The target is the ATP-dependent Clp protease adapter protein ClpS from Cyclonatronum.

Target sequence: MKTIQSPGDPVSKSLFQRFSGPQEYDPENEDSFGPAEEVKDKVEEPPRYVVYLLNDDYSTFDFVVHVLVSIFRKSVEDAIRITNEVHHKGKGVCGMYTRQIAETKIMLVEEASSSAGFPLRAVMEEA

Starting nanobody, numbered sequentially along its chain: DVQLQASGGGSVQAGGSLRLSCVASQNILLLINIGWYRQVPGSQRERVALIQPDIIQYAGSVEGRFTISRDNAKNSIYLQMNNLKPEDSAVYYCRALADGIYWGQGTQVTVSS

Backbone model:
């Protein structure tokens, strides 16, 4: 069970944290053109997601290849390799993306599949 | 981005023919679910014809009268519309899917009785 409810508050830094955001004024007397230090400390990469195509018994090989080329921008050679992976291993990696882009890729696969009358599905997992 | 430019609309009498064209800014072999849609004011766009790598589909109301085709060398998709009826009057759009969903500008088709 996830009982990460500390009995106390997680307020160990609460009282003095409001000063950590120096929403500061223009340095009216300095030229602050070198805030690279702040950028380094605050850069945080968003989570990445891996997108897979899932095997099914009805989608054609050519449709899956075309989805990989068009939606996932794979070369034809890579699309064929991934399509074989989907067929033989049950799923195939299509790429890794930020969450929003991964969700978009899934939506595009669903649109292409629904329009073409195939049950092809894509899913995402946090990497 | 993909840009699609549709043309070929116009006015005809019932029983006439028109040919719509859609030119893509990218190699059309990199596109999927390429097709034609139409819209009458106040209604949602409806699919008229769809071309896939292996499959061509038509709305039942146009089957046998309309033919979708493509010319890969010209990055173009066509809709040949024969035996036009007043209910075919609409704004026609081409659409393609790739790394997004892309629409062309509409071209008006008007069929008078």
């Amino acid at each position: 069970m996830k009982t990460i409810q500390s009995p106390g508050d997680p307020v160990s830094k609460s009282l003095f944290q409001r000063f950590s955001g120096p929403q500061e004024y223009d340095p009216e007397n300095e030229d602050s053109f070198g805030p690279a230090e702040e950028v380094k400390d605050k850069v945080e990469e968003p989570p990445r997601y891996v997108v897979y195509l899932l095997n099914d018994d009805y989608s054609t090989f050519d449709f899956v290849v075309h989805v990989l080329v068009s939606i996932f921008r794979k070369s034809v050679e890579d699309a064929i390799r991934i399509t074989n992976e989907v067929h033989h291993k049950g799923k195939g990696v299509c790429g890794m993306y930020t969450r929003q882009i991964a969700e978009t890729k899934i939506m595009l696969v669903e649109e292409a599949s629904s329009s073409a009358g195939f049950p092809l599905r894509a899913v995402m997992e946090e990497a | 981005d993909v840009q699609l430019q549709a043309s070929g609309g116009g006015s005809v009498q019932a029983g006439g023919s028109l040919r719509l064209s859609c030119v893509a800014s990218q190699n059309i072999l990199l596109l999927i679910n390429i097709g034609w849609y139409r819209q009458v004011p106040g209604s949602q766009r409806e699919r008229v014809a769809l071309i896939q790598p292996d499959i061509i589909q038509y709305a039942g109301s146009v089957e046998g009268r309309f033919t979708i085709s493509r010319d890969n060398a010209k990055n173009s998709i066509y809709l040949q519309m024969n035996n036009l009826k007043p209910e075919d009057s609409a704004v026609y759009y081409c659409r393609a899917l790739a790394d997004g969903i892309y629409w062309g500008q509409g071209t008006q088709v008007t069929v008078s009785s």

All structures here are computed models, so every effect on binding is a prediction, not a measurement.

The first round introduced Q52M/I55V in CDR2, and the modelled interface improved. Methionine packed against the target's A116 as glutamine had, offering a less polar partner for that methyl group. The shorter V55 gave up isoleucine's contact with target F118 and only grazed A116, while the binder's D99 gained packing against target R73. Neither mutation could be credited alone, and both were carried forward.

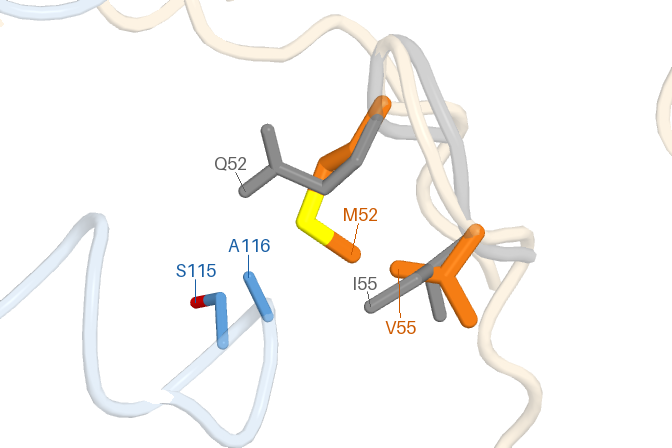
Q52M/I55V near target S115 and A116, with the old binder overlaid on the new pose and old side chains in gray, new ones in orange and target residues in blue. Here and below, any dashes link polar atoms that lie close in one sampled model; the text counts only contacts that most of the models share.

With L30P/Q57M, predicted binding was much weaker than for the best design so far. In CDR1, the backbone of L30 had hydrogen-bonded to the target's S70, and in CDR2, Q57 had brushed S115. The variant could not be placed reliably. Proline restricts the backbone and methionine lacks glutamine's amide, so either mutation could have been responsible.

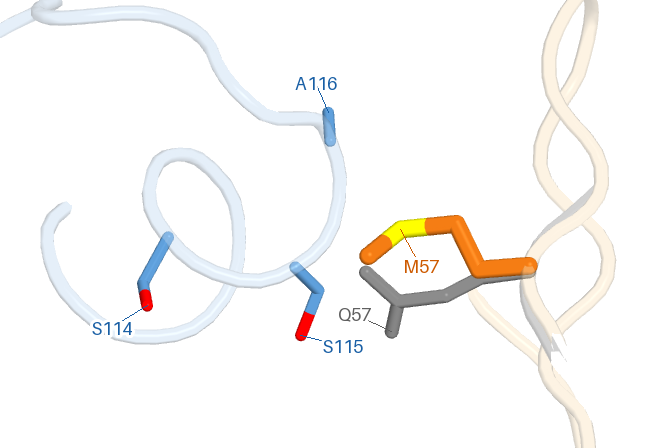
Q57M overlaid on the earlier pose, beside target S114, S115 and A116.

The next pair, D54Y/I101M, was expected to help. D54 in CDR2 had hydrogen-bonded to the target's T60, but it also held a negative charge close to target D62. Tyrosine gave up the bond and removed the like-charge pairing, touching D62 only lightly. In CDR3, I101 had skimmed target M107 and L108, whereas the flexible methionine packed against E111. Charge relief and added packing may both have contributed, and the pair joined Q52M/I55V in the best design so far.

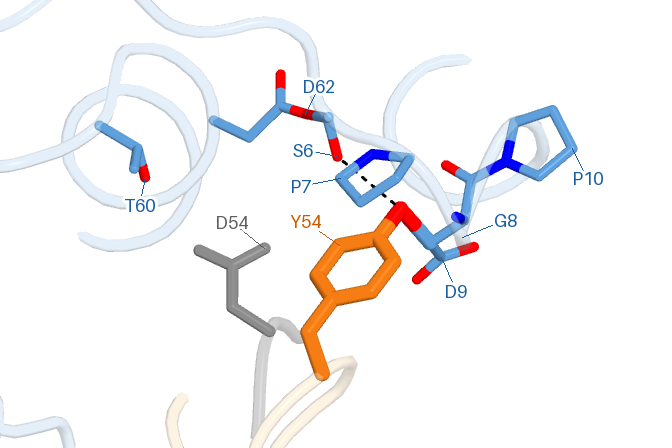
D54Y with target T60, D62 and the stretch from S6 to P10.

The modelled interface deteriorated sharply with L30W/L97F, which had no dependable binding pose. L97 in CDR3 had lain against L108, E111 and A112 on a target helix, and L30 had supplied its backbone bond to S70. The larger, rigid aromatic rings may have fitted poorly, although the pairing left it unclear which one mattered.

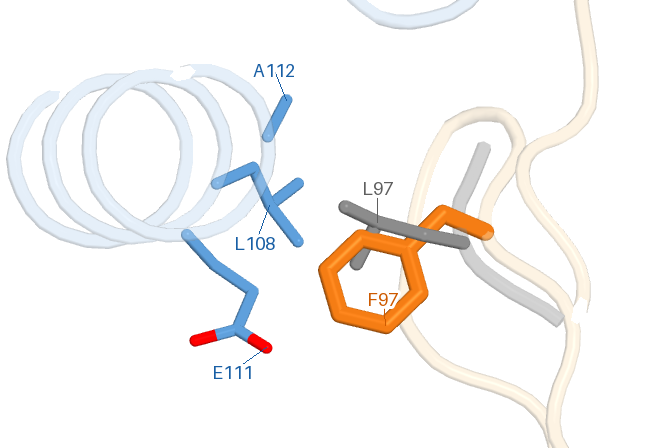
L97F overlaid on the earlier pose, with target L108, E111 and A112.

L31Y/Y54D was expected to hurt considerably. Tyrosine at CDR1 position 31 kept the backbone hydrogen bond to the target's H66, while the restored D54 lost tyrosine's light touch on D62 and found no lasting partner. The nanobody shifted, and its L29 lost a backbone bond to H66. New contacts from binder L30 to target F19, I32 to I71 and framework R47 to E111, the last a salt bridge, evidently did not compensate.

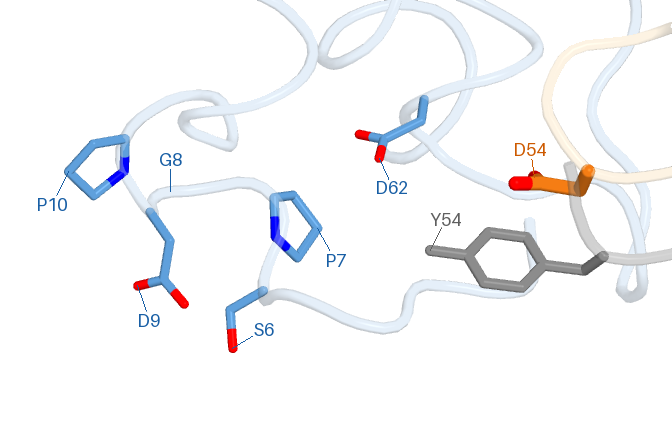
Y54D with target D62 and residues S6 to P10.

Predicted binding was also far weaker for I32S/A98Q, and its placement was uncertain. I32 in CDR1 had packed against the target's F63, H66, V67 and A112, while its backbone bonded to S70. A small, polar serine would cover little of this largely hydrophobic patch. Glutamine also added bulk in CDR3, where A98 had just reached target S70, I71 and L108.

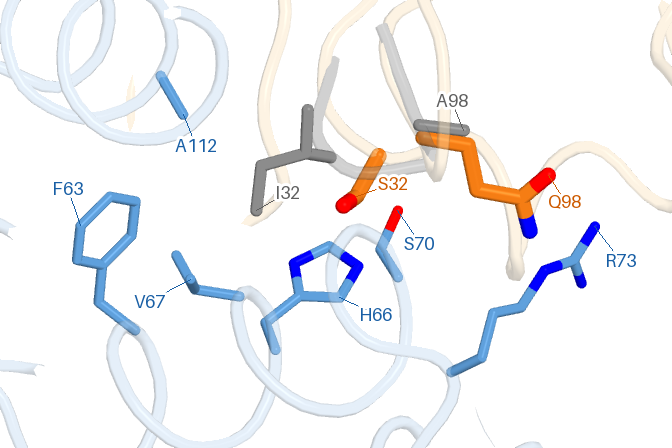
I32S/A98Q overlaid on the earlier pose, among target F63, H66, V67, S70, R73 and A112.

Introducing two arginines with L50R/G100R made the modelled interface much poorer, leaving no credible pose. L50 in CDR2 had made only slight contact with the target's S115, and G100 in CDR3 with L108. Losing such contacts hardly explains the result. More plausibly, a long charged side chain was hard to accommodate at one or both sites.

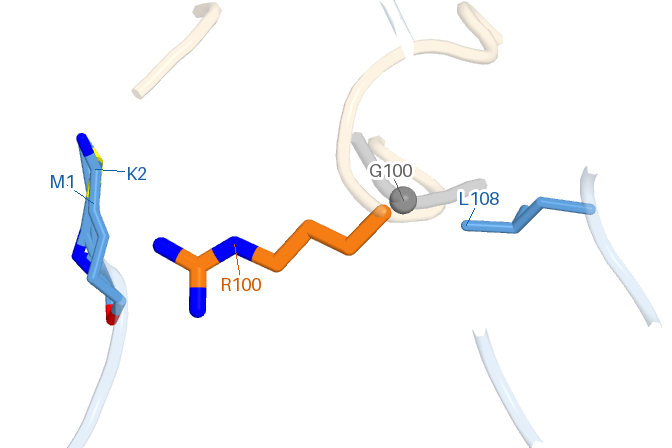
G100R with target M1, K2 and L108.

The single mutation P53L in CDR2 greatly weakened predicted binding. Proline had packed against the target's H66, whereas leucine made no persistent contact and the nanobody moved. With nothing else changed, the loss belonged to this position. The proline ring probably provided both a compact packing surface and a restraint on the loop's shape.

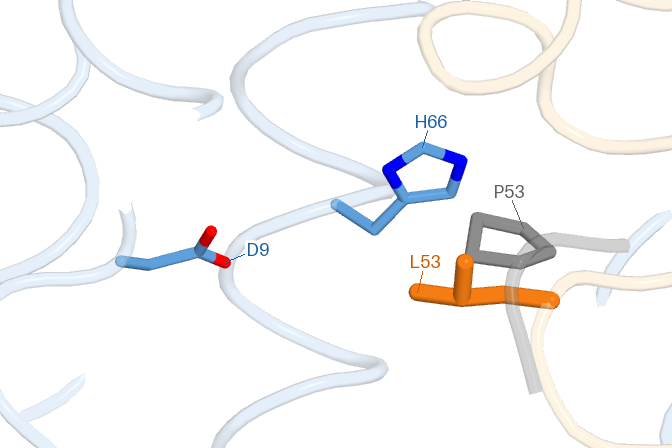
P53L with target D9 and H66.

N27F/A98Q was likewise expected to hurt badly, and no convincing complex emerged. N27 in CDR1 had had no regular partner on the target, while A98 had sat at the margin of target S70, I71 and L108. Glutamine at 98 had now appeared in two much poorer variants, hinting at limited room, but it was never tested alone.

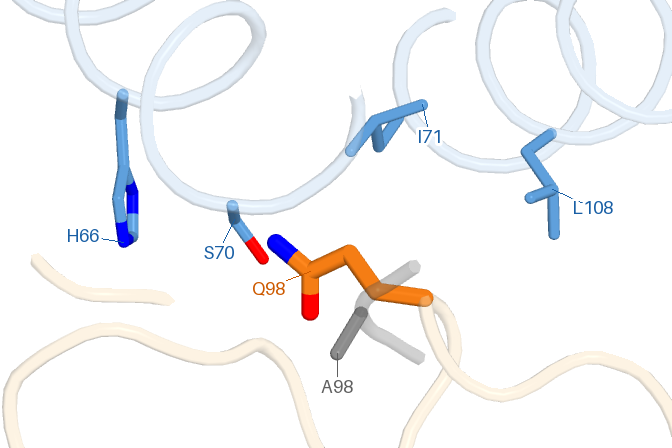
A98Q overlaid on the earlier pose, near target H66, S70, I71 and L108.

For I32M/L50I, the modelled interface deteriorated. M32 still packed against the target's F63, H66 and V67 and also lay against S70, but it lost the A112 contact and the backbone bond to S70. I50 sat more closely against target S115 than leucine had. One reading is that hydrophobicity alone was insufficient at position 32 and isoleucine's branched shape mattered too, though L50I may have shared the cost.

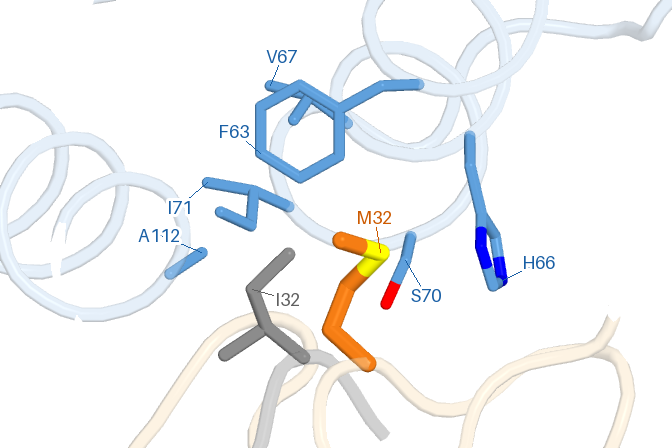
I32M among target F63, H66, V67, S70, I71 and A112.

I32L/Y54D gave weaker predicted binding as well. L32 preserved the backbone bond to the target's S70 and the packing on H66, V67 and A112, but exchanged F63 for I71. Aspartate at 54 again placed a negative charge near target D62, and binder L29 lost its backbone bond to H66. Any of these differences might have contributed.

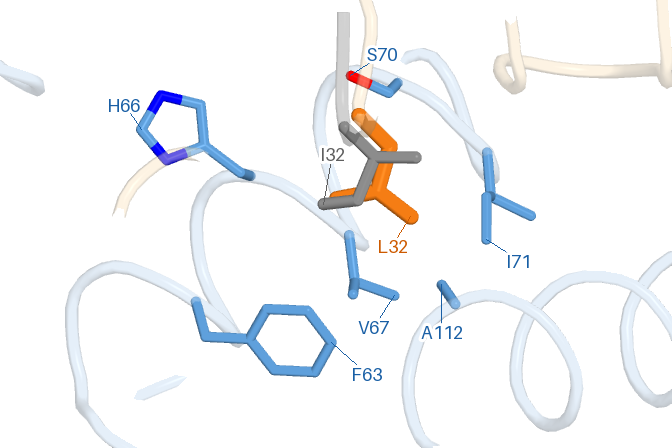
I32L among target F63, H66, V67, S70, I71 and A112.

A large loss in predicted binding followed I32S/A98S, again without a trustworthy pose. Serine was a much smaller change than glutamine for A98, beside the target's S70, I71 and L108, yet the outcome was similar. This pointed toward the shared I32S and its presumed loss of packing around target F63 and V67, although position 98 might also dislike any polar group.

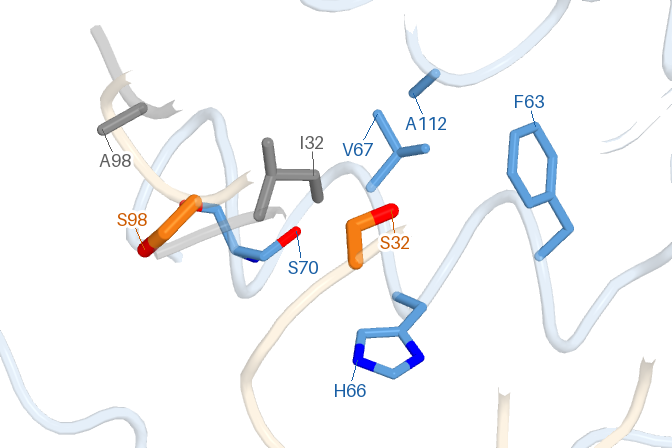
I32S/A98S with target F63, H66, V67, S70 and A112.

The modelled interface suffered heavily from L29Y/I32F, two aromatic replacements in CDR1. Previously, the backbone of L29 had bonded to the target's H66 and that of I32 to S70, with the isoleucine side chain lying on the same helix. The variant's pose was unresolved. Bulky rings may have kept the loop from approaching closely enough for those bonds.

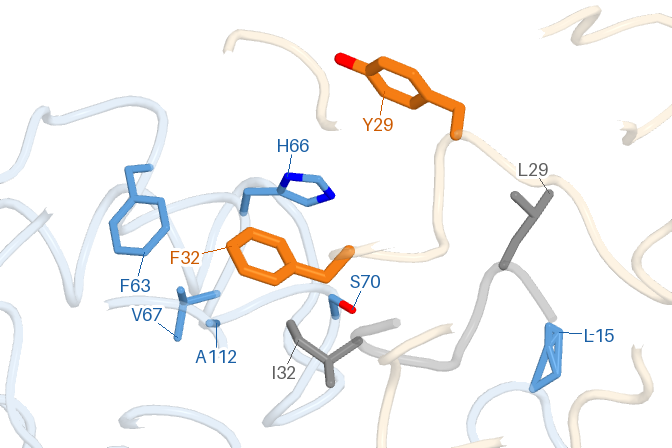
L29Y/I32F with target L15, F63, H66, V67, S70 and A112.

L30I/Q57F was expected to hurt a great deal. I30 retained the backbone bond to the target's S70. Q57 had packed against target S115 and hydrogen-bonded to its backbone, but phenylalanine, with no polar group, made no stable contact. Binder L29 also lost its bond to H66. These losses apparently outweighed new packing of binder I32 on I71 and a salt bridge from R47 to E111.

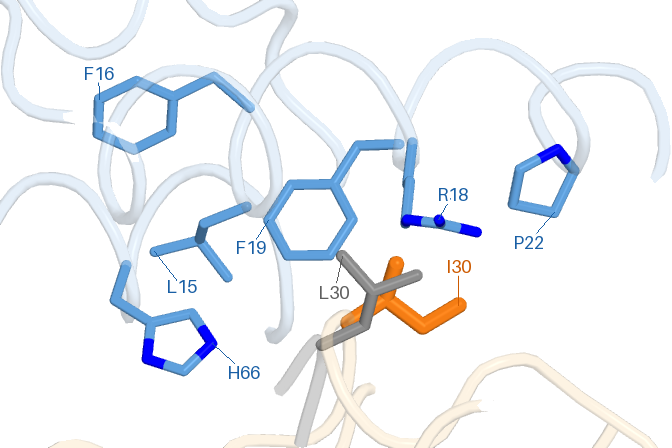
L30I with target L15, F16, R18, F19, P22 and H66.

Y54D/Q57N left predicted binding essentially unchanged and was not adopted. The shorter amide of N57 kept the bond to the target's S115 backbone but lost the packing. D54 sat near the like charge of D62, and binder L29 again lost its bond to H66. Meanwhile, binder I32 gained packing on I71 and framework Y37 hydrogen-bonded to E111, perhaps offsetting the losses. Aspartate at 54 was therefore tolerable in at least one context.

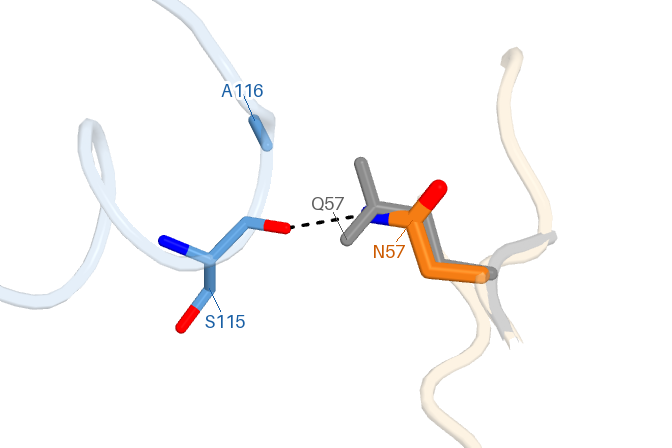
Q57N beside target S115 and A116, with the old binder overlaid on the new pose.

With L30V/D99K, the modelled interface deteriorated severely and the pose became uncertain. D99 in CDR3 had packed against the target's R73, formed a salt bridge with it and shared a backbone hydrogen bond with S70. Lysine would bring a positive charge toward that arginine. This is a plausible cause, but valine also shortened residue 30, whose backbone had bonded to S70.

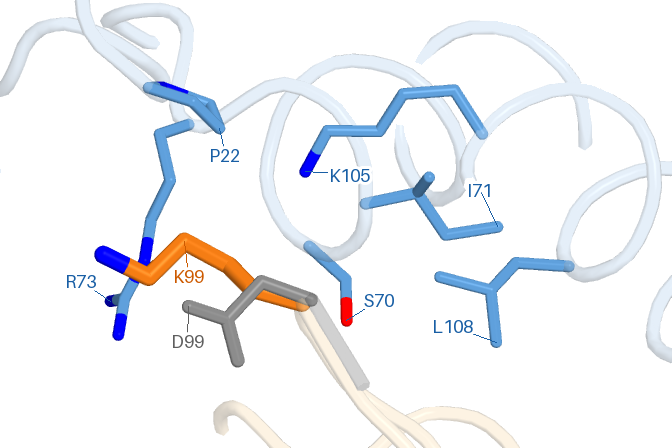
D99K overlaid on the earlier pose, with target P22, S70, I71, R73, K105 and L108.

Predicted binding was far weaker with L30R/G100Y. R30 kept the backbone bond to the target's S70, and Y100 packed against T104 where glycine had grazed L108, but the nanobody's pose shifted. The individual contacts do not account for the loss. Replacing glycine may have altered the shape of CDR3, or leucine may have mattered at 30 beyond its backbone bond.

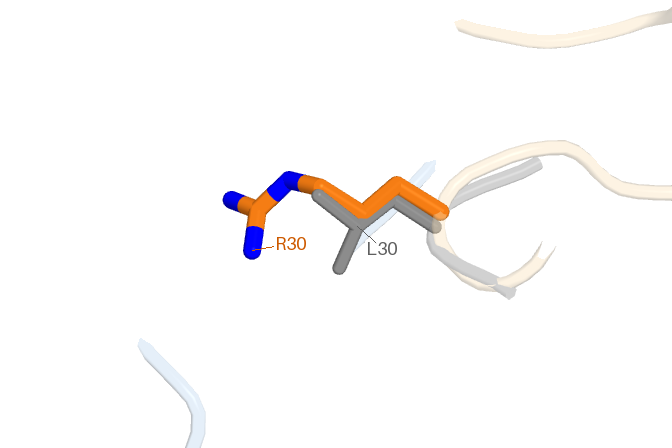
L30R with the old binder overlaid on the new pose and no target residue close enough to be drawn.

V55I restored the original CDR2 isoleucine, and the modelled interface improved. V55 had by then no consistent contact with the target, while the longer isoleucine just reached A116. Binder P53 also lost its packing on H66. So light a new contact explains little, and a subtle repositioning of the loop may have mattered more. The mutation was kept.

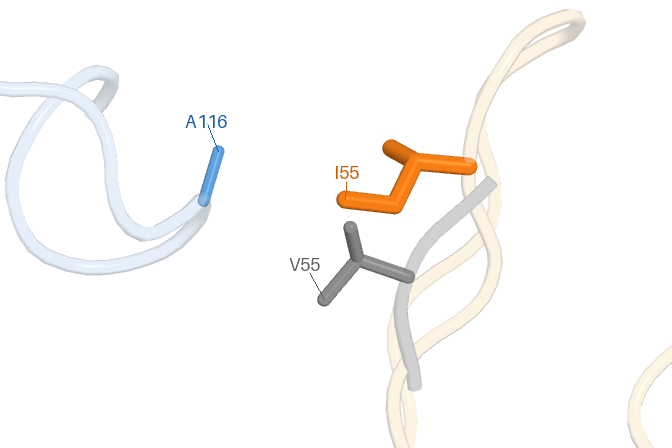
V55I beside target A116.

This gave the best design overall, which differed from the start by Q52M/D54Y/I101M. Its predicted binding was much stronger than the starting nanobody's, and its interface was modelled with confidence.

Final sequence: DVQLQASGGGSVQAGGSLRLSCVASQNILLLINIGWYRQVPGSQRERVALIMPYIIQYAGSVEGRFTISRDNAKNSIYLQMNNLKPEDSAVYYCRALADGMYWGQGTQVTVSS

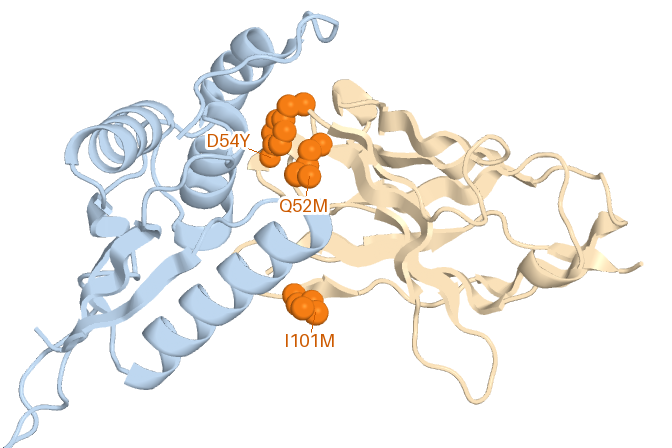
The whole final complex, with the target in pale blue, the binder in pale orange and the side chains that differ from the start as orange spheres.

The predictions favor a binder that lays CDR1 closely along the target helix bearing F63, H66, V67 and S70. In the final model, the backbones of binder L29 and L31 bonded to H66 and that of L30 to S70. L29 also packed on target R18 and F19, and I32 covered the helix face. Isoleucine at 32 and leucine at 30 are the choices to keep, since every variant replacing either fared worse, though always alongside a second mutation.

In CDR2, the models favor proline at 53, which finally rested on target L15, and isoleucine over valine at 55. These were the only preferences isolated by single mutations. A neutral aromatic suited position 54, where tyrosine came to pack on target D62, F63 and H66 and hydrogen-bond to H66. An amide suited 57, where glutamine ended up bonded to the backbone of target A116. M52 was retained without evidence of a benefit of its own.

Along the target's E111 to A116 stretch, the predictions favor aliphatic packing from binder L50, L97 and M101, a salt bridge from R95 to E111, and hydrogen bonds from N33 and R47 to the backbones of A112 and S115. The need for an acid at 99 is less certain, because in the final model D99 no longer paired with target R73 and lay near the like charge of target E30. The changes to avoid, mostly on evidence from paired mutations, are aromatic bulk in CDR1 or at 97, serine at 32, lysine at 99, arginine at 50, and larger side chains in place of the small A98 and G100.